# Mutating an antibody Fv against an ArsR family regulator

The target is a bacterial transcriptional regulator of the ArsR family. The binding site spans helices, strands and loops, and mixes many acidic side chains with several arginines and a small nonpolar patch.

Target sequence: MEERRLDLVAELLRALGHPLRLKILDFLREEERCVCEIIPAVGAEQSVVSKHLAVLRQAGVLEARKEGLRVLYRIRDPAILDLYDLAQDFVARRLGELAELAVGFQKPPKE

Starting Fv: VH: QVQLQESGPGLVKPSETLSLTCTVSGFPVSEANLHWVRQAPGKGLEWLGVIHRDGRTNYNTPFTSRLTISVDTSKNQFSLKLSSVTAADTAVYYCARQPNYRNAHWGQGTLVTVSS VL: EIVLTQSPDFQSVTPKEKVTITCRASQSVNGFFHWYQQKPDQSPKLLIKHATLLASGIPSRFSGSGSGTDFTLTINSLEAEDAATYYCQQTYSKLRTFGQGTKLEIK

A model of the two together, with the target as the first chain:
Amino acid sequence: MEERRLDLVAELLRALGHPLRLKILDFLREEERCVCEIIPAVGAEQSVVSKHLAVLRQAGVLEARKEGLRVLYRIRDPAILDLYDLAQDFVARRLGELAELAVGFQKPPKE
Amino acid sequence: QVQLQESGPGLVKPSETLSLTCTVSGFPVSEANLHWVRQAPGKGLEWLGVIHRDGRTNYNTPFTSRLTISVDTSKNQFSLKLSSVTAADTAVYYCARQPNYRNAHWGQGTLVTVSS
Amino acid sequence: EIVLTQSPDFQSVTPKEKVTITCRASQSVNGFFHWYQQKPDQSPKLLIKHATLLASGIPSRFSGSGSGTDFTLTINSLEAEDAATYYCQQTYSKLRTFGQGTKLEIK
Repeated sequence: MEERRLDLVAELLRALGHPLRLKILDFLREEERCVCEIIPAVGAEQSVVSKHLAVLRQAGVLEARKEGLRVLYRIRDPAILDLYDLAQDFVARRLGELAELAVGFQKPPKE
Repeated sequence: QVQLQESGPGLVKPSETLSLTCTVSGFPVSEANLHWVRQAPGKGLEWLGVIHRDGRTNYNTPFTSRLTISVDTSKNQFSLKLSSVTAADTAVYYCARQPNYRNAHWGQGTLVTVSS
Repeated sequence: EIVLTQSPDFQSVTPKEKVTITCRASQSVNGFFHWYQQKPDQSPKLLIKHATLLASGIPSRFSGSGSGTDFTLTINSLEAEDAATYYCQQTYSKLRTFGQGTKLEIK
């Protein structure tokens, strides 16, 4: 049971571990969108976007529904956005630390 | 850091257009979805609409014919116009940004009274 | 339109007691659900985002639970400063909606 839970968590994190999939999450943050809108928003070929949407859907991150001839995607459980936003906060703090180190290297000697 | 501040006339005559501006600091208005919410005196909260990062708008059903939300990126502001107002539009009007991880950002609110 | 119905509309409570406020959505909103607190003459303050995530600066006596259509806000040990009006909100639909509000007063 414990091993299986760890495997499922790792699988979820792998599903998020791609810049295009994170862009898709940002685009879908507050509203469902059709594939026709997602493709230009993330700036990749249709076949590539469809593959990433499938990865996210299989991991339970996204759900899809048909509306006429269109397929609409949305985030199934918004907890995934909280995870992504926390990760963004973590990265922002680290970039702040790196920026302070870079300023230190650029400061002229006092003498 | 992040601040939103509503401004505009506190008194509007019936049948005229209510016009409010939200001045934003701490982030560019183009980087977040931006909302208007109002509250009539003694009543609950009523969501009016949103302008998305990409400029699309969604308006609450009773307001679709009277409400316009727009953004001015050069002034870092977004605005609300509500036409053909009546006494029923008397309320405190709030602007708000989509929340980030654990923070929500609302203006302090501005009372608009519709009266002759 | 997704209607949110809060219960109760009003509650007079004793400090230190546990308080429970419920909100029922007319259809599933998954976890796109939030709780706000509003004190007189103040802006609404986010308490809980996505049903269970405590907002920054909110005391741990507040908690949220539920999913789908039935949601609960709990104040585990009420303090005098918790006298306020509480609103639920859903953001699942393009048409965001708030519940009608629950007013808590101190006995």

Binder residues are labeled HC (heavy chain) or LC (light chain) and numbered sequentially along each chain; unlabeled residues belong to the target. Initially, HC loops contact E30, E31, R33 and the helix bearing D82, while LC loops cover the stretch from R74 to P78 and also reach E30, E31 and D82. All structures and changes in binding described here come from computation, not experiment. Each mutant is built from, and compared with, the best design so far.

## HC H52L

HC H52, in CDR-H2, lies against E31 and hydrogen bonds to it. Leucine is predicted to be neutral and is not adopted. It preserves the packing, and a new hydrogen bond from HC N58 to E31 may replace the lost one.

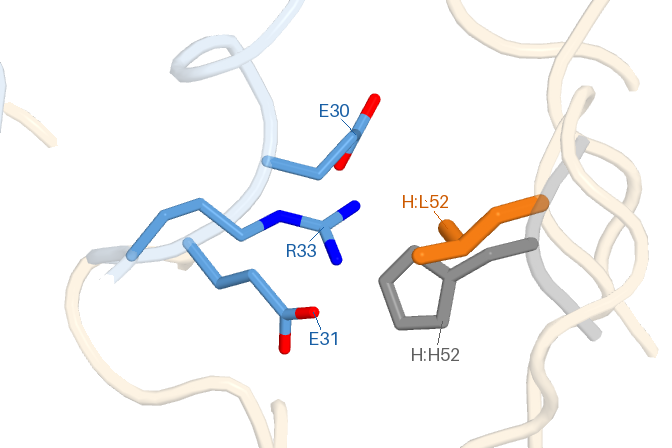
HC H52L near E30, E31 and R33, with the old side chain gray, the new one orange and target residues blue. Only one of the repeated predictions is pictured each time, with dashes for its possible hydrogen bonds; a bond that most other predictions lack is treated as absent in the text.

## LC F32Y + LC R96K

LC F32, in CDR-L1, rests on I75 and P78, while LC R96, in CDR-L3, engages both the carboxylate and backbone of E30. Predicted binding is essentially unchanged, and neither mutation is kept. Tyrosine trades packing against I75 for a hydrogen bond to its backbone, and lysine retains only the bond to the E30 backbone. The effects may be small or may cancel.

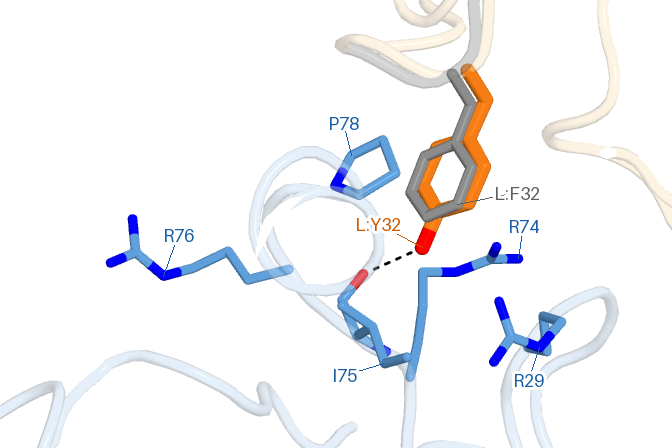
LC F32Y with target R29, R74, I75, R76 and P78.

## LC F32I

Here isoleucine replaces the ring covering I75 and P78. The calculation strongly disfavors this mutant, and it is discarded. No reliable model of the complex emerges, so one can only infer that a branched side chain substitutes poorly for a flat ring.

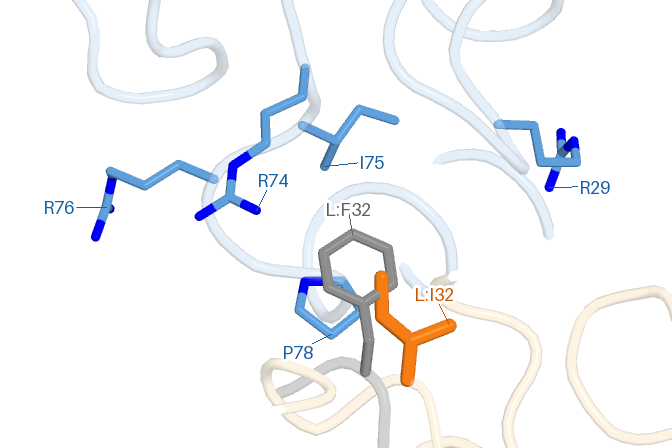
LC F32I with target R29, R74, I75, R76 and P78.

## LC G31L

LC G31, in CDR-L1, only grazes P78. The leucine mutant is about equal by the score, so glycine stays. Leucine lies against D77 and P78, but losses elsewhere, including the contact of LC L53 with D82, may offset this.

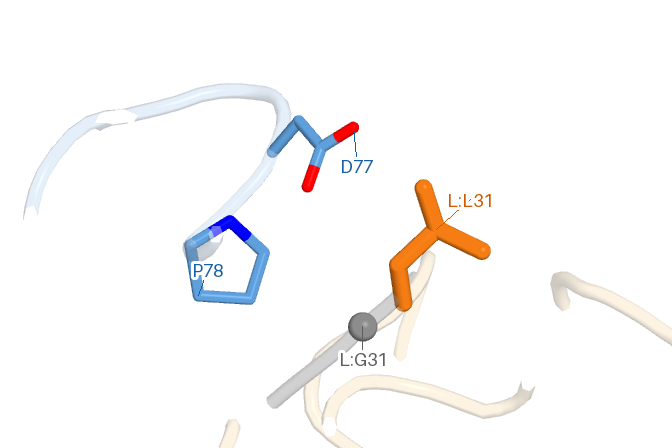
LC G31L beside target D77 and P78.

## HC N33S

HC N33, in CDR-H1, touches E30 and forms a hydrogen bond with it. Serine is predicted to be beneficial, giving a new best design so far. The hydrogen bond survives, HC H52 and HC R53 gain contacts with E30, and LC R96 loses its salt bridge there. A smaller side chain may let the HC loops settle around this glutamate.

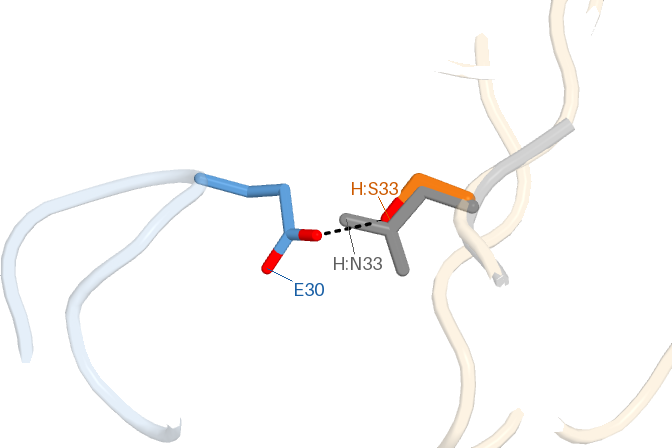
HC N33S beside target E30.

## HC Y101V

HC Y101, in CDR-H3, lies along D82, D85 and L86. The calculation has no clear preference between tyrosine and valine, and tyrosine remains. Valine gives up those contacts and merely brushes R29, suggesting that this helical patch contributes less than its size implies.

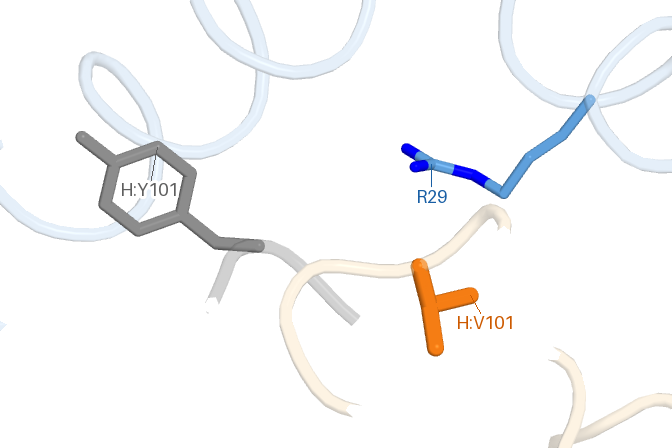
HC Y101V near target R29, with the old binder superimposed on the new pose.

## HC N58R

HC N58, in CDR-H2, hydrogen bonds to E31. With arginine, predicted binding is stronger, and the mutation is carried forward. Arginine lies against E31 and forms a salt bridge, while HC H52 regains its hydrogen bond to that residue. A long, positive side chain probably complements the carboxylate better than a short, neutral amide.

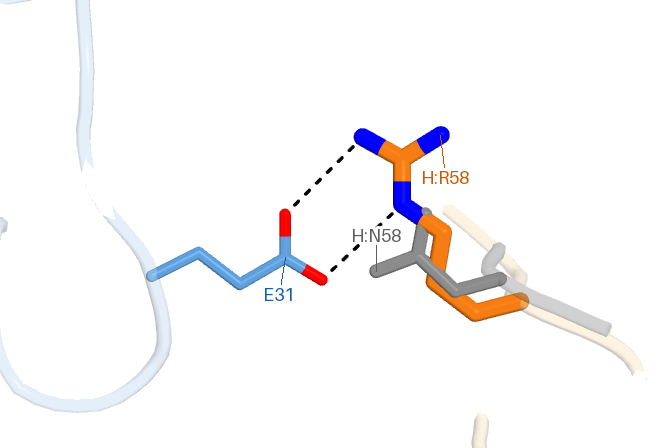
HC N58R beside target E31.

## LC N30Y

LC N30, in CDR-L1, hydrogen bonds to the R76 backbone. Tyrosine is predicted to be deleterious and is rejected. It makes only glancing contact with E63 and R76, probably because the bulky ring cannot place a polar group where the amide sits.

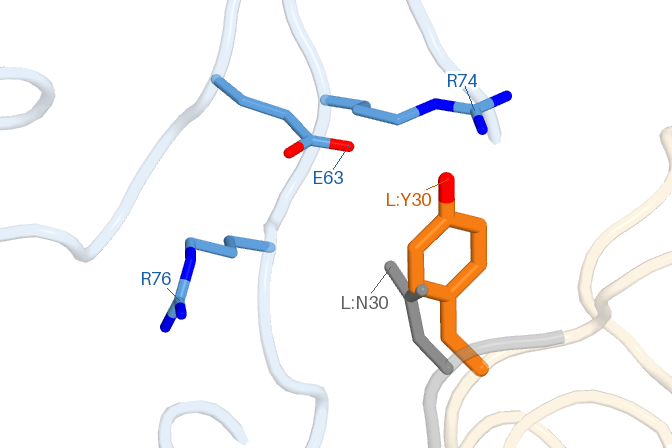
LC N30Y with target E63, R74 and R76.

## HC R53A + HC D54N

In CDR-H2, HC R53 forms salt bridges with D26 and E30, bonds to the D26 backbone and sits near the like-charged R29. HC D54 pairs with R33. The double mutant is inferior by the score and is dropped. Both new residues make only marginal contact. Lost charge pairing is a likely cause, although this mutant cannot separate the two effects.

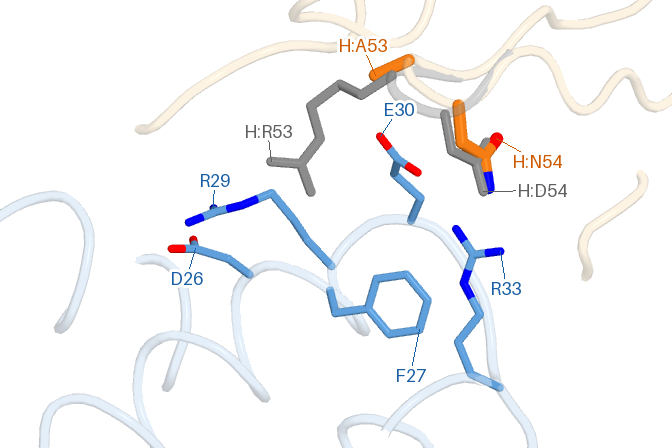
HC R53A + HC D54N with target D26, F27, R29, E30 and R33.

## HC S33I + LC G31R

HC S33 hydrogen bonds to E30, and LC G31 scarcely reaches P78. Predicted binding is weaker for the pair, so neither is retained. Isoleucine touches E30 without a hydrogen bond, HC R53 loses its bridge to E30, and the new arginine rests on P78 without finding a charged partner. Crowding around E30 is plausible, but either mutation could be responsible.

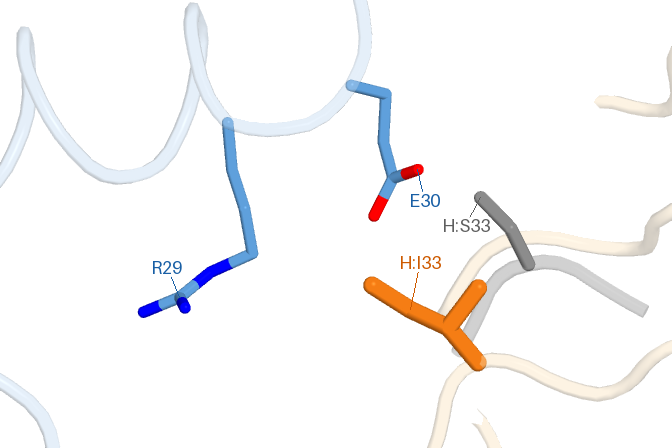
HC S33I near target R29 and E30.

## LC F32R

Arginine now replaces the phenylalanine on I75 and P78. The mutant is disfavored by the calculation and set aside. Arginine touches P78 and bonds to the I75 backbone, but brings positive charge close to R74. Repulsion and loss of the ring may both contribute.

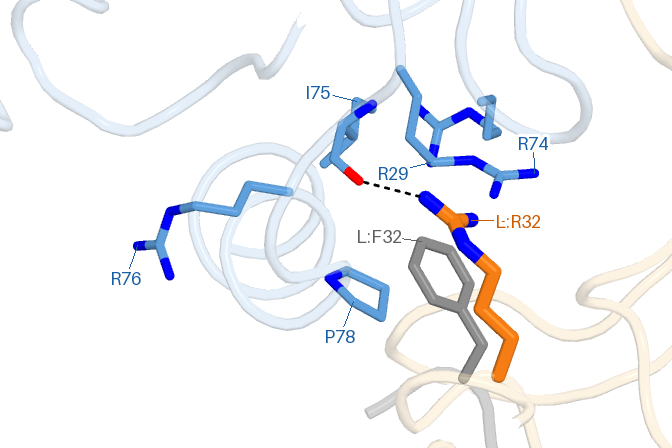
LC F32R with target R29, R74, I75, R76 and P78.

## HC R53Q

HC R53, the partner of D26 and E30, is now changed alone. Glutamine is predicted to be neutral, and arginine stays. The salt bridges disappear, perhaps offset by less repulsion from R29 and a new hydrogen bond from HC H35 to E30. This hints that HC D54N matters in the earlier pair, though alanine and glutamine need not behave alike.

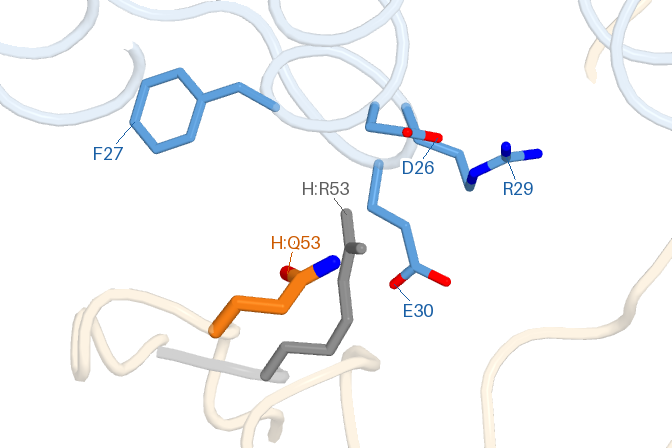
HC R53Q with target D26, F27, R29 and E30.

## HC R56S

HC R56, in CDR-H2, pairs with E37 but lies against the positive R33. Serine leaves predicted binding about the same and is not adopted. It hydrogen bonds to R33, and removing an attraction together with a repulsion may balance out.

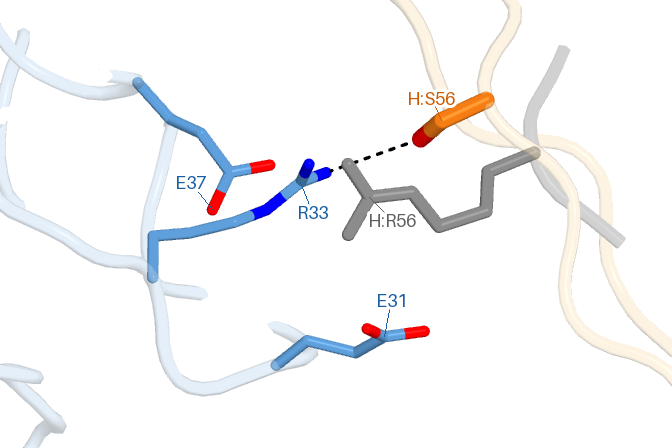
HC R56S with target E31, R33 and E37.

## LC Y92W

LC Y92, in CDR-L3, rests against R74 and hydrogen bonds to it through its own backbone. By the score, tryptophan is comparable, so tyrosine remains. Both contacts persist, suggesting that either aromatic ring serves.

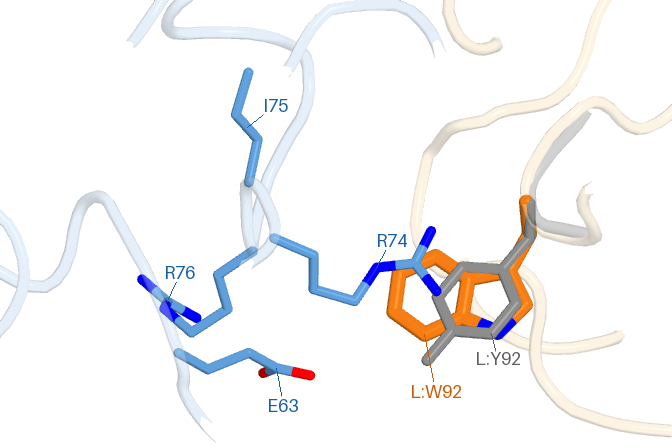
LC Y92W with target E63, R74, I75 and R76.

## HC H52L + LC G31N

HC H52 now touches E30 and E31 and hydrogen bonds to the latter, while LC G31 still only skims P78. The calculation favors this pair, and both mutations are kept. Leucine preserves the packing, and asparagine fits against D77 and P78 with a hydrogen bond to D77. Since HC H52L and LC G31L are each neutral in the starting design, this new bond is an attractive explanation. However, LC G31N is never tested alone, and HC L52 now has different neighbors.

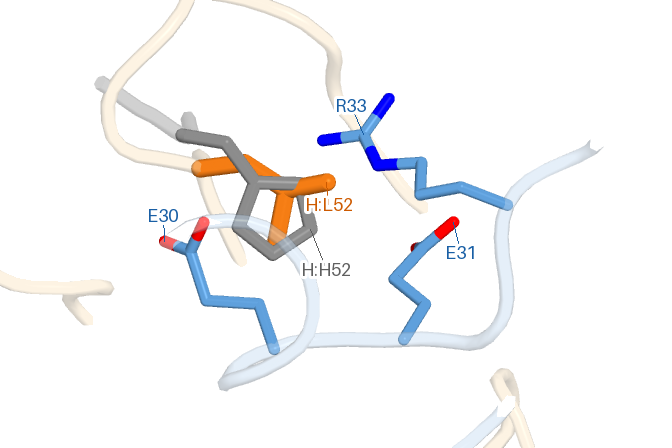
HC H52L with target E30, E31 and R33.

## What the target wants from a binder

The best design overall carries HC N33S + HC H52L + HC N58R + LC G31N, and its predicted binding is much stronger than that of the starting Fv.

Final Fv: VH: QVQLQESGPGLVKPSETLSLTCTVSGFPVSEASLHWVRQAPGKGLEWLGVILRDGRTRYNTPFTSRLTISVDTSKNQFSLKLSSVTAADTAVYYCARQPNYRNAHWGQGTLVTVSS VL: EIVLTQSPDFQSVTPKEKVTITCRASQSVNNFFHWYQQKPDQSPKLLIKHATLLASGIPSRFSGSGSGTDFTLTINSLEAEDAATYYCQQTYSKLRTFGQGTKLEIK

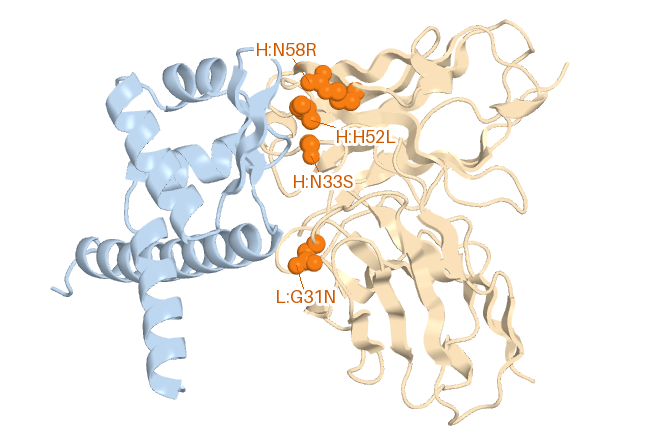
The final complex, with the target pale blue, the binder pale orange and the mutated side chains as orange spheres.

Around E30 and E31, the predictions favor a small serine at HC 33 and a positive arginine at HC 58, with leucine acceptable at HC 52. More tentatively, they support an acidic HC 54 opposite R33. Along the stretch from I75 to P78, they favor an aromatic ring at LC 32 and compact hydrogen-bonding residues at LC 30 and probably LC 31.

HC 53, HC 56, HC 101 and LC 92 each tolerate the single substitution tried, so a modeled contact is not necessarily an important one. The predictions argue against isoleucine or arginine at LC 32, tyrosine at LC 30, removing the charges of HC 53 and HC 54 together, and combining isoleucine at HC 33 with arginine at LC 31.